Minibinder mutations against the copper chaperone PCu(A)C

The target was PCu(A)C from Vitreoscilla, a copper chaperone, and the binder was a 63-residue miniprotein. The site was a face of strands and their adjoining loops. All structures and outcomes here are computed predictions and may not reflect real binding.

Target sequence: MLKKWMAAAVLVAISASAQAQVVADAAWSRMTAATAPTGVVFMQLHNTGKEADALVSATTPVAKKVELHNHIHDNGVMRMRQVAQIEVAAEGHVTLQPGGLHVMLMGLKQPLKLQQTFPLVLKYASGRSQTVTVTVNNGEGMVSTHQKNGAHSQNEHHNHH

Starting binder: QREILERLERARPAVAKLVAARPEDDDDDAPPEFVFDPGKPTKRSLYYLYFMLREMYQYLKNQ

Modelled complex:
């Protein structure tokens, strides 16, 4: 009598394995002036799943409102447009970077300071959520999590005997 | 080129003041593309203007 429910549970587990698997990392922001009303977040989006997904919204405690934008340079003209979502194809990758796709932070509550970190909650079209740690830098590049991946390669000093 | 960078530096705090002066509910109907109307600024369009001024500064500084 109860064996029918065990078969249903197996089918549900198989269906779950086919879902999109978008993961964001290398999230960074620029430091801001004391009175700046806006900030920005850049990141990498990786989809290791077999179905497309999309970033549809984000929230953070450091800003009142968050929008997804695209920045287009067209023959020396800079254009900026809000987008409803950022699609990530199955097994695909999307880069949010200066001059392109980005997360716009509106109504900053405090200035963003060098080496500050803050959370950003990402919502995907699939219904998944992810919280990433954003690192504030001087705008020179991407910084993943605050892990010191390279720090362990230099535990030897070959000074004189 | 330094004069242009200095003017951009001064413009950003001025726009920040205008943002602070707009009511919080001023944002709801801004268009999805940045179009600045100086006769009818909204809080959202002033956020966009501030952001664009920063992007222009970064672009010119890196020339």
């Amino acid at each position: 009598m109860l064996k029918k429910w065990m078969a249903a549970a197996v089918l549900v587990a198989i269906s779950a394995s086919a879902q999109a698997q978008v993961v964001a990392d290398a999230a960074w922001s620029r430091m801001t002036a004391a009175t700046a009303p806006t900030g920005v977040v850049f990141m990498q989006l990786h989809n290791t799943g077999k179905e497309a997904d999309a970033l549809v919204s984000a929230t953070t405690p450091v800003a009142k409102k968050v929008e997804l934008h695209n920045h287009i340079h067209d023959n020396g003209v800079m254009r900026m447009r809000q987008v409803a979502q950022i699609e990530v194809a199955a097994e695909g990758h999307v880069t949010l970077q200066p001059g392109g796709l980005h997360v716009m932070l509106m109504g900053l509550k405090q200035p963003l300071k060098l080496q500050q970190t803050f959370p950003l909650v990402l919502k995907y079209a699939s219904g998944r959520s992810q919280t990433v740690t954003v690192t504030v830098n001087n705008g020179e590049g991407m910084v993943s999590t605050h892990q010191k991946n390279g720090a362990h390669s230099q535990n030897e000093h070959h000074n004189h005997h | 080129q330094r004069e242009i960078l200095e003017r951009l530096e001064r413009a950003r705090p001025a726009v920040a003041k205008l943002v602070a002066a707009r009511p919080e509910d001023d944002d709801d109907d801004a268009p999805p593309e940045f179009v600045f109307d100086p006769g009818k600024p909204t809080k959202r369009s002033l956020y966009y203007l501030y952001f664009m001024l920063r992007e222009m500064y970064q672009y010119l500084k890196n020339q």

The binder's first helix lay against target T35 and P37, and its long loop made backbone hydrogen bonds with target M80 and Q82. Its second helix ran across the strands, from target E67 to R30. Each round mutated the parent sequence, the best binder up to that point.

Round 1 checked P32K and F51H in silico, and the pair looked like an upgrade. Binder residue 32, in the loop, kept its backbone bond to target Q82 and added packing there. On the second helix, H51 retained phenylalanine's contacts with target V40, M80 and M104 and hydrogen-bonded to H102, suggesting that a polar ring suited this partly polar patch. Both mutations were kept.

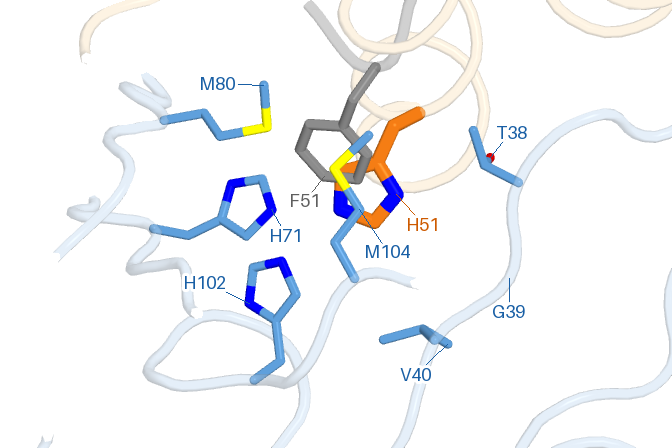
F51H near target V40, M80, H102 and M104, with the old side chain gray, the new one orange and target residues blue. In every panel, a dashed line is a polar contact in that particular model; the text follows the consensus of the predictions, so the two can differ.

In predicted binding, round 2's D27S and E33L were neither a gain nor a loss. In the loop, S27 gave up a salt bridge to target K65, while L33 settled against target R79. The effects may have been small or may have cancelled, and the parent sequence stood.

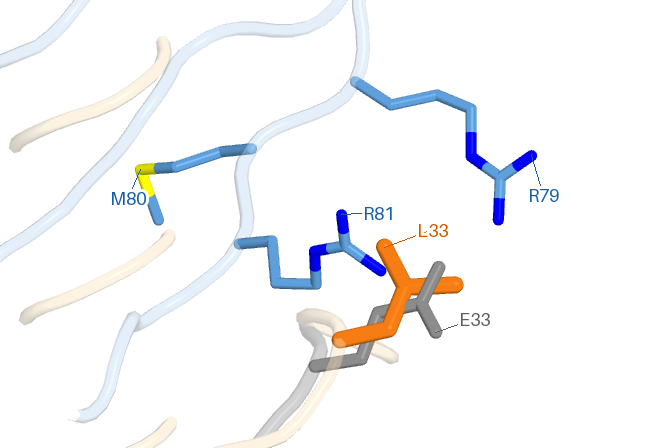
E33L beside target R79, M80 and R81.

Round 3's Q58V seemed to favor complex formation and was carried forward. Both side chains rested on target R30, and binder R54 lost its hydrogen bond to the target M31 backbone. The contacts did not explain the gain.

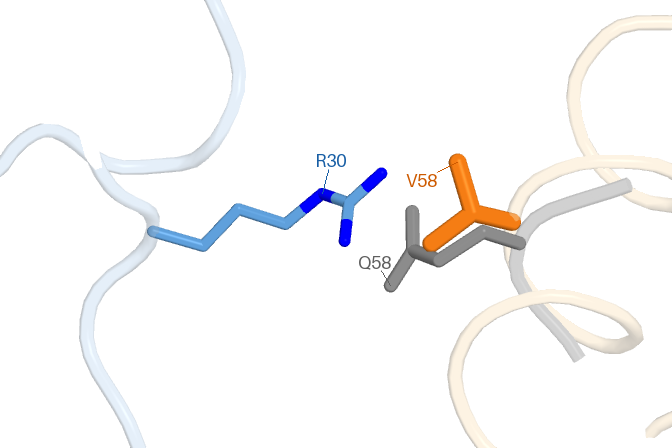
Q58V beside target R30.

Round 4 tested E24V and Y47P, which looked like a major downgrade in silico and were dropped. V24 lost the loop's salt bridge to target K64. Y47 had covered target P37, T38, M106 and G107, whereas proline made only glancing contacts and probably strained the second helix. The pose shifted, and binder R44 lost its salt bridge to target E67.

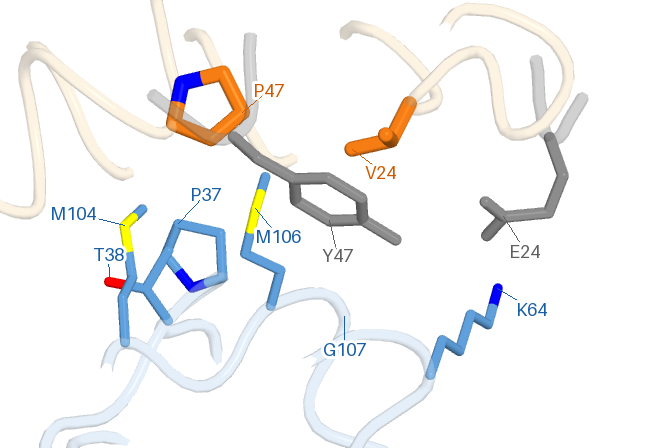
Y47P and E24V with target P37, T38, K64, M106 and G107.

For modelled binding, H51N and V58D in round 5 were a step backward and were not kept. The smaller N51 still reached target M80 and M104 but lost V40 and the bond to H102. D58 formed a salt bridge with target R30, which apparently did not compensate.

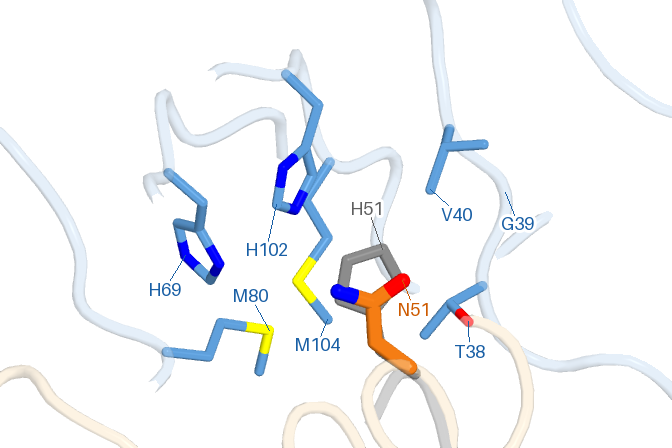
H51N near target V40, M80, H102 and M104.

Round 6's Y48L and H51Y were predicted to favor the complex, and both entered the parent sequence. The pose shifted, with L48 retaining target H69, M80 and M104 but releasing E67 and M106. Y51 kept histidine's partners and reached target H71, hydrogen-bonding to both H71 and H102. A smaller residue at 48 may have accommodated the larger ring a helical turn away, though neither was tested alone.

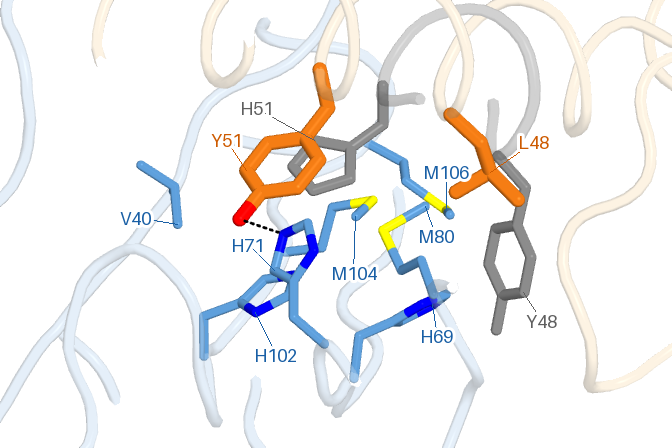
H51Y and Y48L among target H69, H71, M80, H102 and M104.

Checked computationally, L48Y and E55D in round 7 looked like a severe downgrade and were discarded. The restored tyrosine touched target M80 and M104 but not H69, while the shorter D55 kept the salt bridge to target R30. The pose moved, and binder A16 came away from target T35 and P37. Tyrosine at 48 had been tolerated earlier, so crowding beside Y51 or the shortened acid may have been responsible.

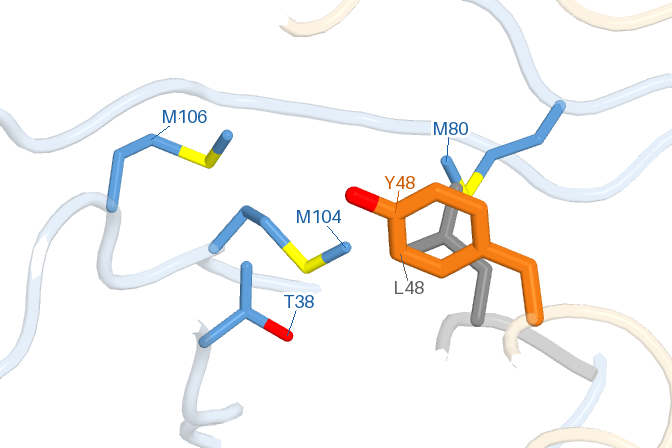
L48Y near target M80, M104 and M106, with the old binder laid onto the new pose.

In predicted binding, round 8's R44M was a large step backward and was rejected. On the second helix, R44 had formed a salt bridge with target E67, hydrogen-bonded to Q82 and leaned on M106. Methionine could supply neither polar interaction, and the binder could no longer be placed reliably, suggesting that arginine anchored it.

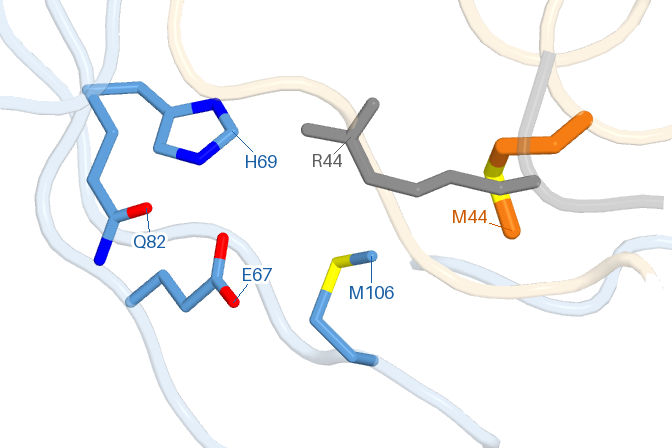
R44M near target E67, H69, Q82 and M106.

Round 9's R54N and V58Q seemed to leave complex formation unaffected, so the parent sequence stayed. N54 lost arginine's hydrogen bond to the target M31 backbone and only brushed R30, while Q58 lay against R30 as valine had. That bond appeared dispensable, consistent with round 3.

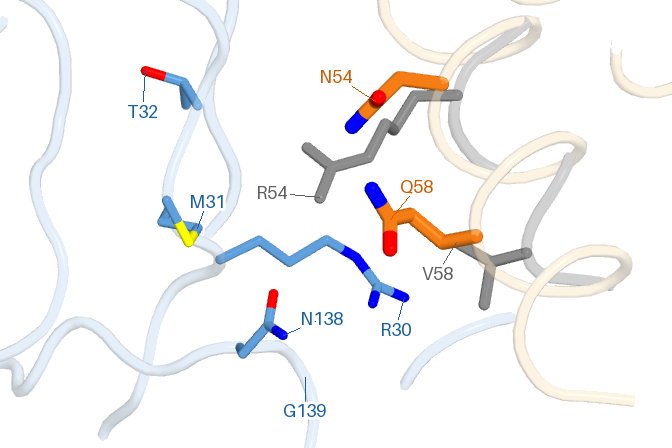
R54N and V58Q near target R30, M31 and G139.

Round 10 modelled K61L, which looked like a steep downgrade and was dropped. Near the end of the second helix, lysine had only grazed target E140, and leucine found no lasting partner. So small a change in contacts did not account for the size of the loss.

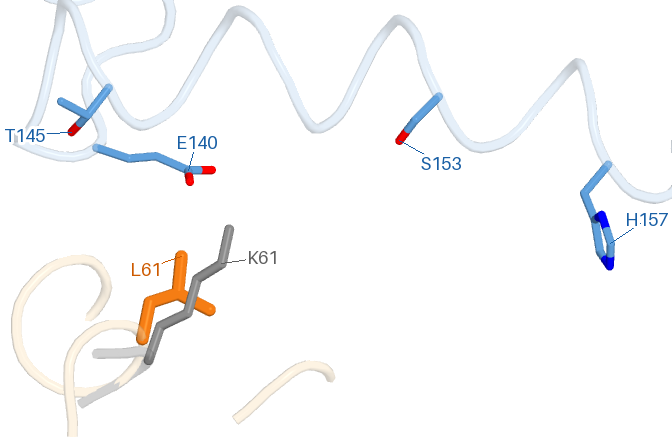
K61L with target E140, T145, S153 and H157.

Round 11's E24T and L48F were a setback for expected binding and were not adopted. T24 lost the salt bridge to target K64. F48 added target M106 to leucine's contacts, but binder Y47 lost a backbone hydrogen bond with target T38. Either the missing charge or a second ring beside Y51 could have been costly.

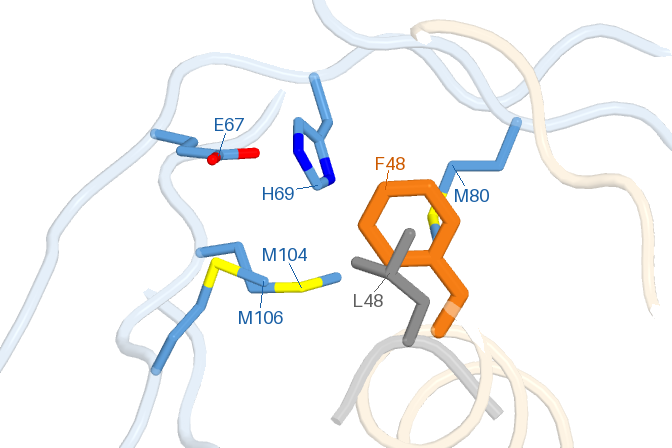
L48F near target H69, M80, M104 and M106.

V19I and N62H in round 12 seemed to disfavor the complex and were set aside. On the first helix, I19 met target P37 as valine had. Where N62 had skimmed target E140, histidine bonded to its backbone and also touched M142. These added contacts left the decline unexplained.

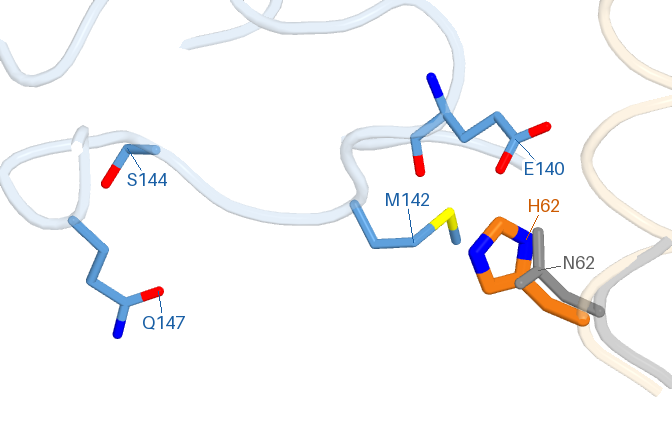
N62H near target E140 and M142.

Round 13 checked K32L in silico, and it looked like a downgrade, so lysine stayed. Leucine preserved the backbone bond to target Q82 and added packing against it. The contacts offered no clear cause, although a polar side chain may have suited this loop position better.

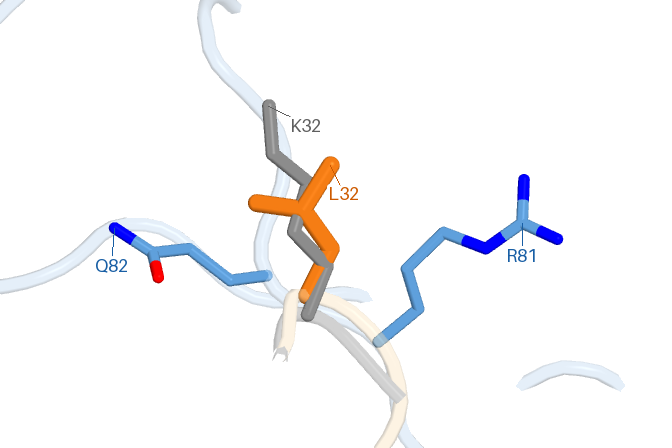
K32L beside target R81 and Q82.

For predicted binding, round 14's R12M and G39E were an improvement, and both were retained. Neither position, one in the first helix and one in the loop, held a steady target contact before or after. Any benefit was presumably indirect, perhaps through the binder's fold or its more negative charge.

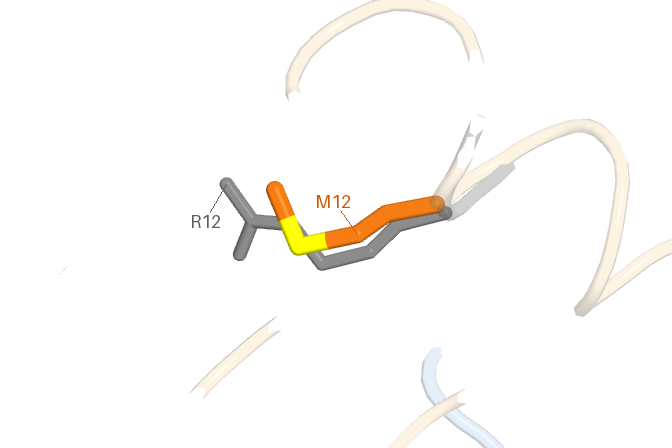
R12M, with no target residue close enough to be drawn.

Round 15's K32T and F34M were predicted to disfavor the complex and were discarded. T32 kept the backbone bond to target Q82. F34 had both packed against target M80 and paired with its backbone, whereas methionine scarcely reached it. The ring may have helped hold the loop against that strand.

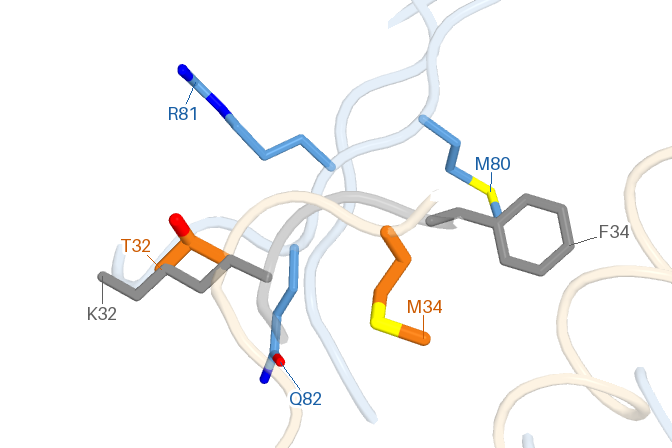
K32T and F34M along target M80, R81 and Q82.

Round 16 tested E33D and V58P, which looked like a downgrade in the prediction and were not kept. D33 added a salt bridge to its contact with target R81, but P58 largely withdrew from target R30. Proline lacks a backbone NH and may have disturbed the second helix.

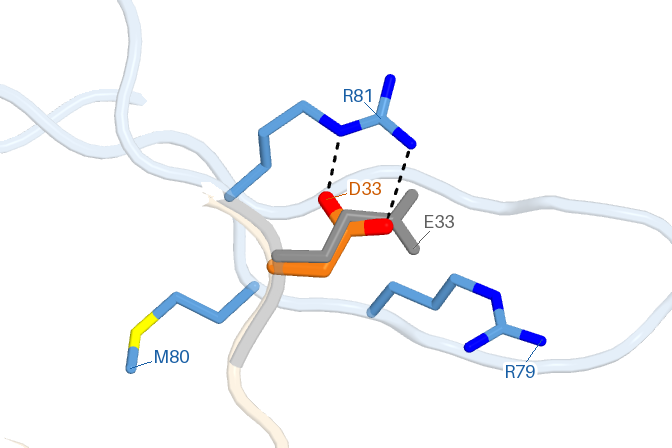
E33D beside target R79, M80 and R81.

The best design came from round 14 and carried R12M, P32K, G39E, Y48L, F51Y and Q58V. It was predicted to bind far better than the start, with a confidently modelled interface.

Final binder: QREILERLERAMPAVAKLVAARPEDDDDDAPKEFVFDPEKPTKRSLYLLYYMLREMYVYLKNQ

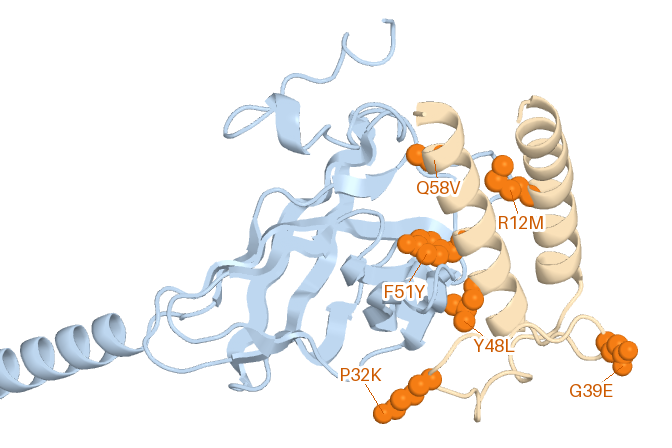
The final complex, with the target pale blue, the binder pale orange and side chains that differ from the start as orange spheres.

The predictions favored a second helix that covered target M80 and M104 with nonpolar surface while satisfying nearby polar groups. On the binder, that meant tyrosine at 51 to bond with target H71 and H102, a compact leucine at 48, and tyrosine at 47 over target P37. Arginine at 44, facing target E67 and Q82, was the clearest single requirement. Lysine at 32 and 61 and valine at 58 were also preferred, for less evident reasons. Support for F34 against target M80, E24 opposite K64 and E55 opposite R30 came only from paired mutations.

The predictions argued against proline in the second helix, a small side chain at 51, a ring at 48 alongside Y51, and nonpolar replacements at 32, 44 or 61. Extra contacts or salt bridges at the edge of the site did not by themselves signal better predicted binding.